Engineer: The target is an RNA-binding S4 domain-containing protein from the Terrabacteria group: MAARDFPVTGGWITLGQALKRLGYVETGGQAKAWLAASAGQVLVNGQPETRRGRKLRPGDTFTVAGETFHCTEGSPAQEGGNSFPPVNVPGRSPVEGF

The starting design is an 83-residue minibinder: QKEEDFRDMIDEAKDIIEGIKAEPGKTKEELREEMRRDMRIFMYNEFNYYNKKVGSSGEPFTEEDLEEFESIAEELIEEILNQ

Modelled complex:
């Protein structure tokens, strides 16, 4: 099956965040329950995953609900008028000190 | 609703921090820095997604909420590391 692109901004998102963005759940608590009920059918990079906190980075692949997604580098485009600064701004970079 | 979502984000943050603590072969300082870094990324992703979703129809998270999250996250990090 060809994987669908799934843009990731900010370096990574969690599997729980991905489920919310795909519309399978509305909250992180619902994501946790959804993943527990879907044990064995959710894969990240071909391996079973049940934790909502699993990080998905550009280049990762995940499978949920029978569909496979390929995480791509997303644009940090504006997401409405209430966007916060990206994590990578000077003085707040999460990679500072590499 | 906004308050419930904020609380759910804190519960998710706690799960992430506990997962990092369980990583073998790292010093406490290495874990603390990883936890801080991940909380900033998580906060960015969650707050921006939530504010985009509510648009002009709901009450968005503000800079005050961001500051509150950062404070709570720092307390969680120290609490978990000092268990």
């Amino acid at each position: 099956m060809a994987a669908r692109d799934f843009p990731v901004t900010g370096g990574w998102i969690t599997l729980g965040q991905a489920l919310k963005r795909l519309g399978y759940v509305e909250t992180g608590g619902q994501a946790k329950a959804w993943l527990a009920a879907s044990a064995g059918q959710v894969l990240v990079n071909g391996q079973p995953e049940t934790r909502r906190g699993r990080k998905l980075r550009p280049g990762d692949t995940f499978t949920v609900a029978g569909e496979t997604f390929h995480c791509t580098e997303g644009s940090p485009a504006q997401e409405g008028g209430n966007s916060f600064p990206p994590v990578n701004v000077p003085g707040r970079s999460p990679v500072e000190g590499f | 609703q906004k308050e419930e979502d904020f609380r759910d984000m804190i519960d998710e943050a706690k799960d992430i921090i506990e997962g990092i603590k369980a990583e073998p072969g790292k010093t406490k300082e290495e874990l603390r820095e990883e936890m801080r870094r991940d909380m900033r990324i998580f906060m960015y992703n969650e707050f921006n997604y939530y504010n985009k979703k509510v648009g002009s129809s709901g009450e968005p998270f503000t800079e005050e909420d961001l500051e509150e999250f950062e404070s709570i996250a720092e307390e969680l990090i120290e609490e978990i590391l000092n268990q």

How does it sit?

Analyst: Every structure and binding outcome here is predicted, not measured. On binder helix 1, D8 hydrogen-bonds to the backbone of target G28 and G29, E12 forms salt bridges with target K20 and R52, and D15 also pairs with R52. On helix 2, D38, I41 and N45 gather around target W12, while F42, E46 and Y49 cover target Q17, K20 and R21. Binder Y44, F47, N48 and helix 3's L66 meet the target loop around F84. This design is our first template.

Engineer: What does D38T/R40Q/I41M do to helix 2?

Analyst: D38 pairs with target K55 and lies against W12, R40 grazes target V87 and R92, and I41 touches W12 and V87. The mutant is a poorer predicted binder, with no reliable pose. Losing the salt bridge may matter, but no mutation is isolated.

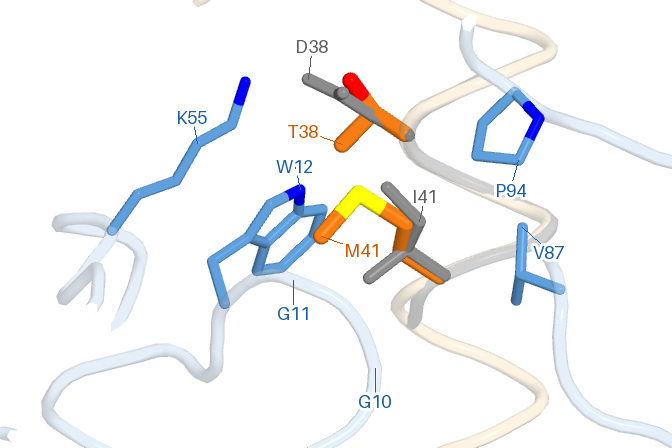
I41M and D38T overlaid on the template's pose near target W12, K55 and V87, with old side chains gray, new ones orange and target residues blue. In every panel, a dashed line is a polar contact in that particular model; the text goes by what most predictions agree on, which may be fewer bonds.

Engineer: And E46A/N48T?

Analyst: E46 bonds to target Q17 and K20, and N48 to the backbone of target F84. The prediction is about level. Both replacements barely reach the target, but the pose shifts and binder F42 meets target W12, perhaps compensating.

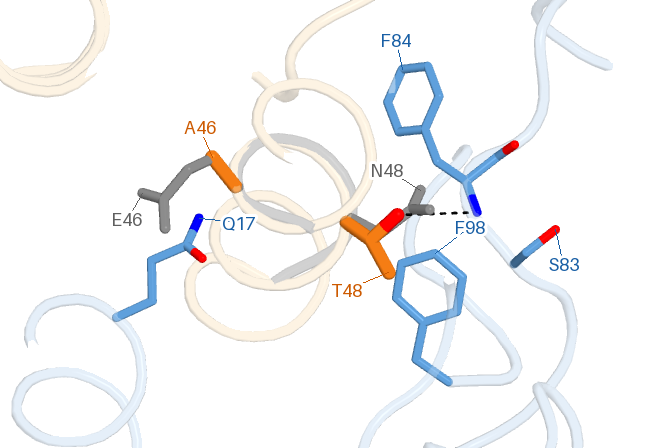
N48T and E46A near target Q17, S83 and F84, with the old binder overlaid on the new pose.

Engineer: What about R37P/Y44F?

Analyst: R37 has no lasting contact, and Y44 rests on target P85 and V87. The mutant ties with the template by the score. In a shifted pose, F44 covers target F84, P85 and P86, suggesting that the ring can manage without its hydroxyl.

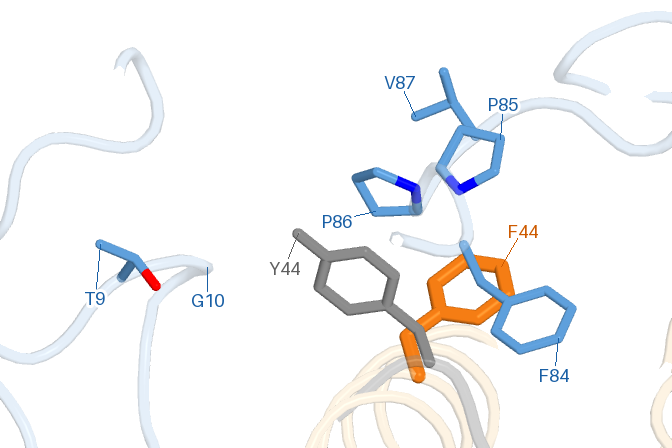
Y44F beside target F84, P85, P86 and V87.

Engineer: Suppose we add two acids, I41D/N45D.

Analyst: I41 touches target W12 and V87, while N45 bonds to W12's backbone and touches target I13. Predicted binding hardly changes. The aspartates make only glancing contact, but the binder shifts, and new salt bridges from its E34 and E46 to target K55 and R21 may offset that.

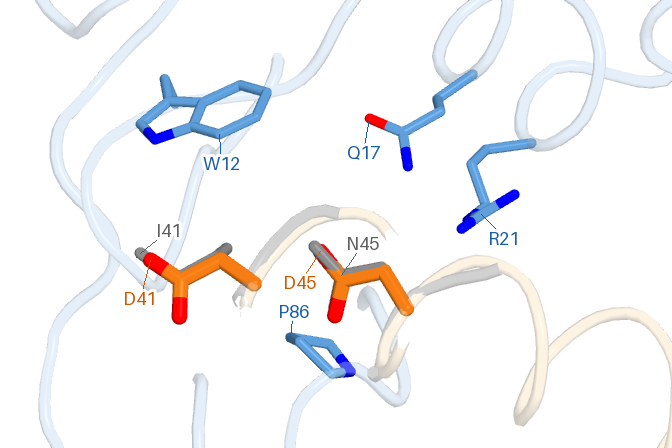
N45D and I41D near target W12, Q17 and R21, with the old binder overlaid on the new pose.

Engineer: How does P60E/E63F fare?

Analyst: P60, in a loop, has no steady partner, and helix 3's E63 brushes target F84. It comes out neither ahead nor behind in the prediction. E60 hydrogen-bonds to target N82 and F63 lies against F84, so added contacts need not bring a gain.

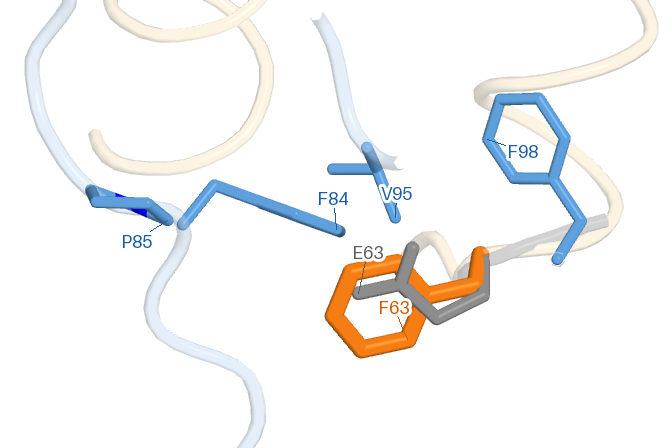
E63F near target F84 and P85.

Engineer: And I41H/E46D?

Analyst: I41 sits against target W12 and V87, and E46 engages Q17 and K20. By the model, binding is about equally likely. H41 still touches W12 and bonds to its backbone, while D46 keeps both partners, so each seems an adequate substitute.

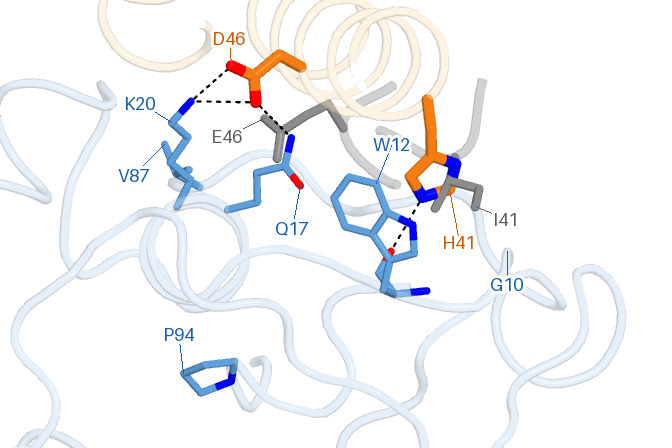
I41H and E46D with target G10, W12, Q17 and K20.

Engineer: What happens with E12R/Y49F?

Analyst: E12 bridges target K20 and R52, while Y49 bonds to K20's backbone and leans on R21. The mutant is far less likely to bind, by the model, and has no dependable pose. An arginine between two positive residues is probably repelled, though the lost hydroxyl could contribute.

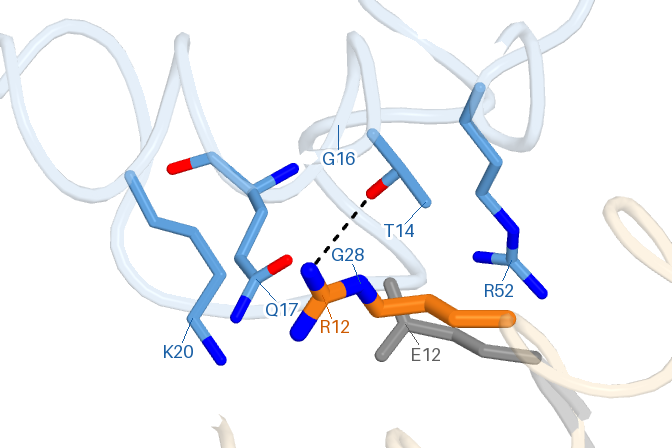
E12R near target K20, G28 and R52.

Engineer: What about R40M/Y49L?

Analyst: R40 only skims target V87 and R92, and Y49 contacts target K20 and R21. This mutant comes out ahead in the prediction and becomes the template. M40 has no steady contact, L49 nestles against K20 and R21, and binder F42's backbone gains a hydrogen bond to target Q17. Leucine may suit the hydrocarbon stems of those basic side chains, though R40M could share the credit.

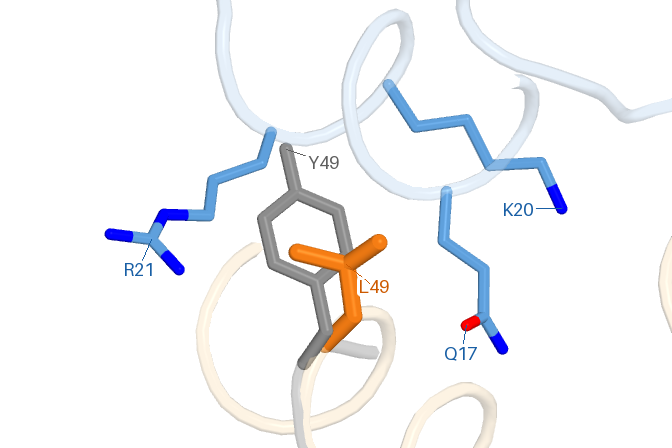
Y49L beside target Q17, K20 and R21.

Engineer: On that template, what does Y44M/E46K do?

Analyst: Y44 now lies on target F84 and P85, and E46 still bonds to Q17 and K20. The pair is expected to hurt badly. No trustworthy pose emerges. Since alanine and aspartate are tolerated at 46, repulsion from K20 is a likelier cause than the missing salt bridge. Losing the ring at 44 may add to it.

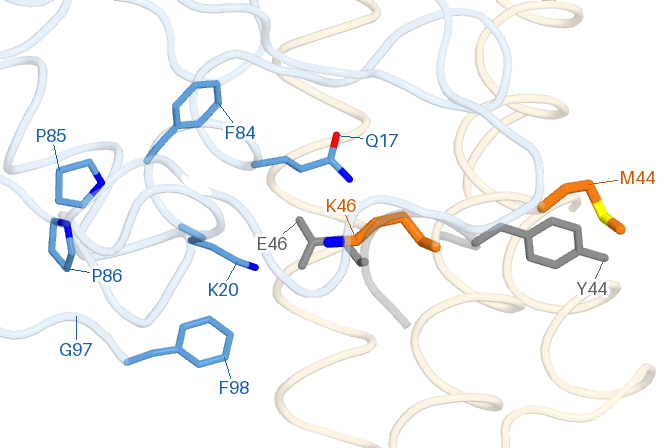
E46K and Y44M near target Q17, K20, F84 and P85.

Engineer: And L49M/E70D?

Analyst: L49 touches target K20 and R21, while helix 3's E70 has no stable contact. The two designs are comparable by the score. M49 settles against target Q17 and R21, so another flexible hydrophobic side chain apparently serves.

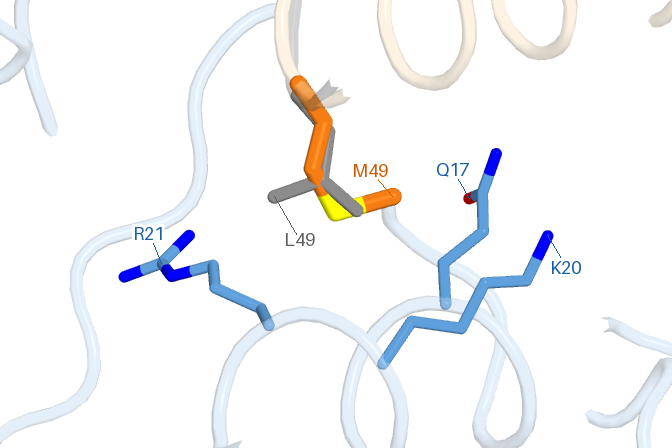
L49M beside target Q17, K20 and R21.

Engineer: How about D38Q/F61M?

Analyst: D38 meets target W12 and K55, and the binder's loop residue F61 grazes F84. This is a much poorer predicted binder, and it cannot be placed with confidence. Both mutants lacking the acid at 38 fall behind, which points to the K55 salt bridge, although neither changes it alone.

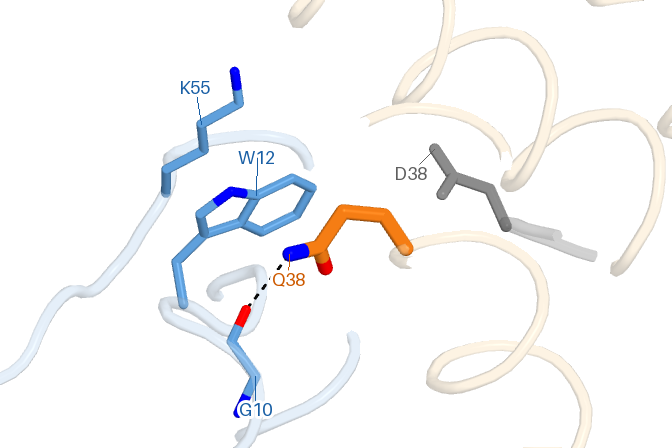
D38Q near target G10, W12 and K55.

Engineer: What comes of D11Y/E12H/L49D?

Analyst: On helix 1, D11's backbone bonds to target R52 and E12 pairs with K20, while L49 covers K20 and R21. The mutant is far inferior by the score. Y11 scarcely reaches R52, H12 trades the salt bridge for a hydrogen bond to target T14, and D49 pairs with R21. These contacts presumably cannot replace the acid at 12 and the hydrophobic surface at 49.

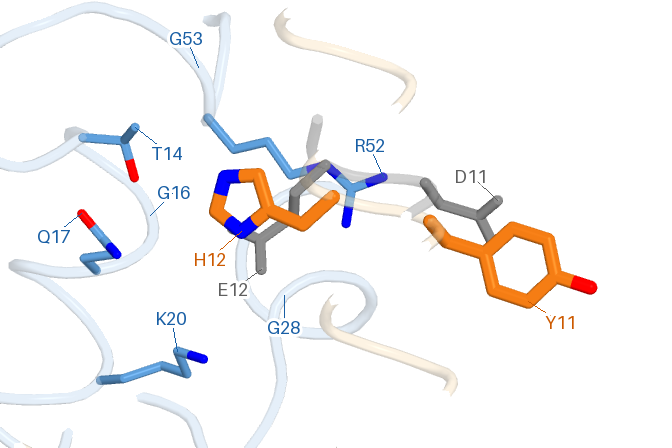
E12H and D11Y near target T14, G16, K20 and R52.

Engineer: And Y44D/N45Q?

Analyst: Y44 rests on target F84 and P85, and N45 bonds to W12's backbone. The mutant falls far behind in the prediction. The pose shifts, and although Q45 bonds to target T9, W12 and Q17, D44 has no steady contact and binder N48 loses its bond to F84. Loosening the hold on that loop probably outweighs the new bonds.

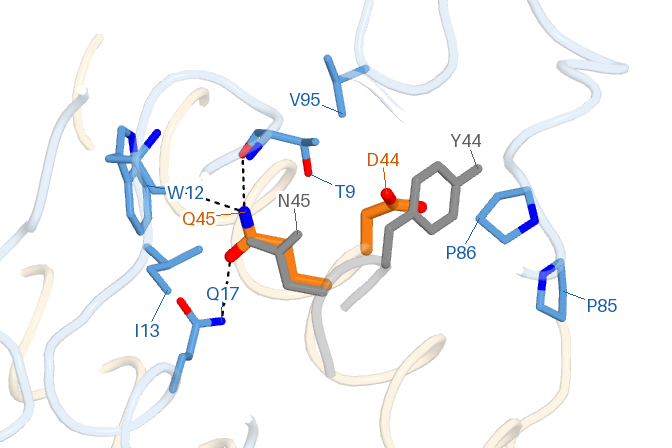
N45Q and Y44D near target T9, W12, Q17 and P85.

Engineer: What does L49N/L66R do?

Analyst: L49 lies against target K20 and R21, and L66 against F84. By the model, this mutant is less likely to bind. The binder shifts, with N49 just brushing its partners and R66 finding none. Both sites seem to prefer nonpolar side chains, though their effects cannot be separated.

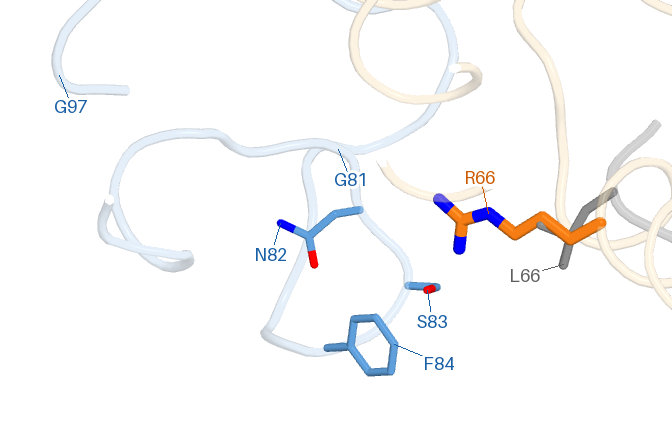
L66R near target N82, S83 and F84.

Engineer: What about E4A/D5Y/S71K?

Analyst: Helix 1's E4 and helix 3's S71 lack steady contacts, and D5 grazes target T27. The mutant is superior by the score and becomes the template. Y5 lightly touches target K20, E26 and T27, while A4 and K71 have no lasting partners, so contacts do not explain the gain. Removing negative charge near target E26 is one possibility.

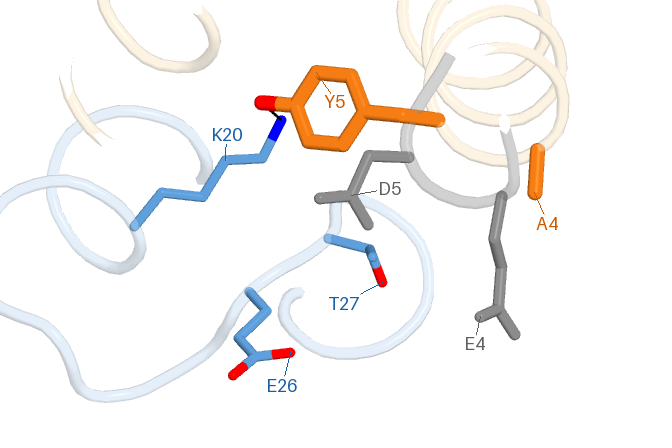
D5Y and E4A near target K20, E26 and T27.

Engineer: From there, how does G19L/I41N/K53R do?

Analyst: Helix 1's G19 has no steady contact, I41 touches target W12 and V95, and helix 2's K53 skims target V25 and E26. Predicted binding is much the same, so the template stays. L19 reaches target R51 and G53, and N41 and R53 bond to the backbones of W12 and E26. Why that yields no gain is unclear.

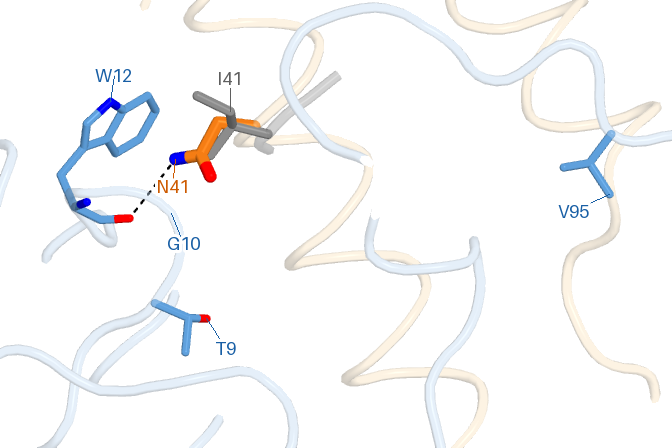
I41N near target W12 and V95.

Engineer: And D15W/I16V, on helix 1?

Analyst: D15 pairs with target R52, and I16 lightly touches T14 and G53. These mutations are expected to hurt. In a shifted pose, W15 only grazes R52, V16 brushes target W12 and T14, and binder E12 no longer rests on R52. That arginine probably prefers an acid to a bulky ring.

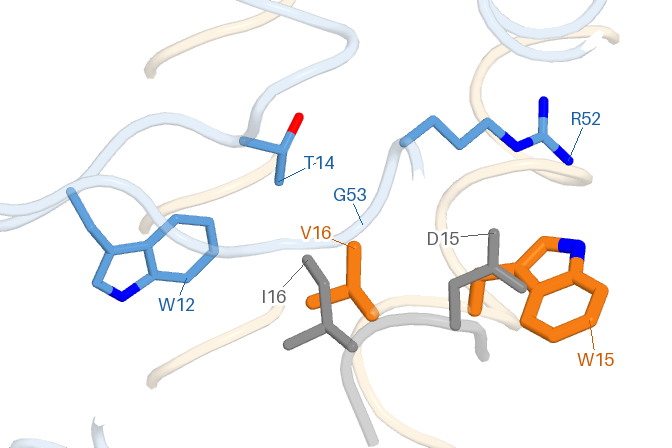
I16V and D15W near target W12, T14, R52 and G53.

Engineer: What does G19L/N45T do?

Analyst: G19 lacks a partner, and N45 hydrogen-bonds to target Q17 and W12's backbone. The mutant is a better predicted binder and becomes the template. L19 sits on target G53, and T45 fits against I13 and Q17. Threonine's compact branch may suit that spot. G19L's earlier appearance in a level mutant hints at N45T as the cause, without isolating it.

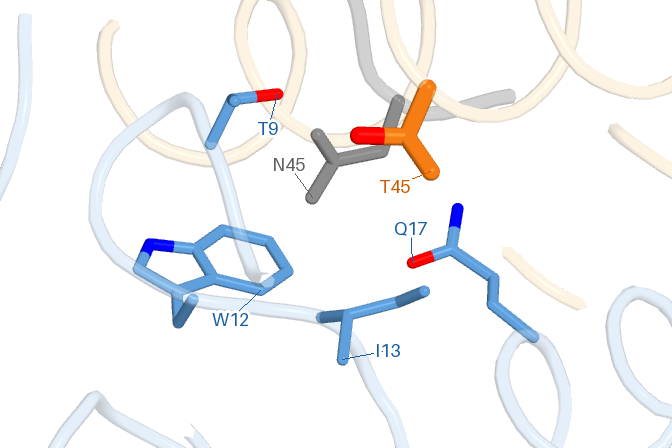
N45T beside target W12, I13 and Q17.

Engineer: Which design is best overall?

Analyst: That one, carrying E4A/D5Y/G19L/R40M/N45T/Y49L/S71K. It is a far better predicted binder than the start, with a confidently modelled interface: QKEAYFRDMIDEAKDIIELIKAEPGKTKEELREEMRRDMMIFMYTEFNLYNKKVGSSGEPFTEEDLEEFEKIAEELIEEILNQ

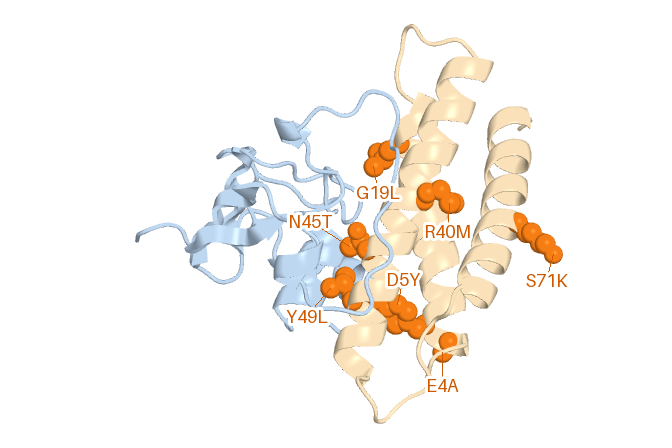
The final complex, with the target pale blue, the binder pale orange and side chains that differ from the start as orange spheres.

Engineer: So what does this target want from a binder?

Analyst: The mutations come in groups, so each preference is an inference. The predictions favor acids at binder positions 12, 15 and 38, facing target K20, R52 and K55, while D8 holds the backbone of G28 and G29. Around target F84, they favor an aromatic ring at 44 and leucine at 66, alongside binder F47 and N48. Position 49 suits leucine or methionine against target R21, and threonine at 45 does well together with leucine at 19. Position 41 tolerates several polar replacements, and 46 accepts either acid or alanine.

The predictions argue against positive charge at 12 or 46, removing the acids at 12, 15 or 38, and charged or strongly polar side chains at 44, 49 or 66.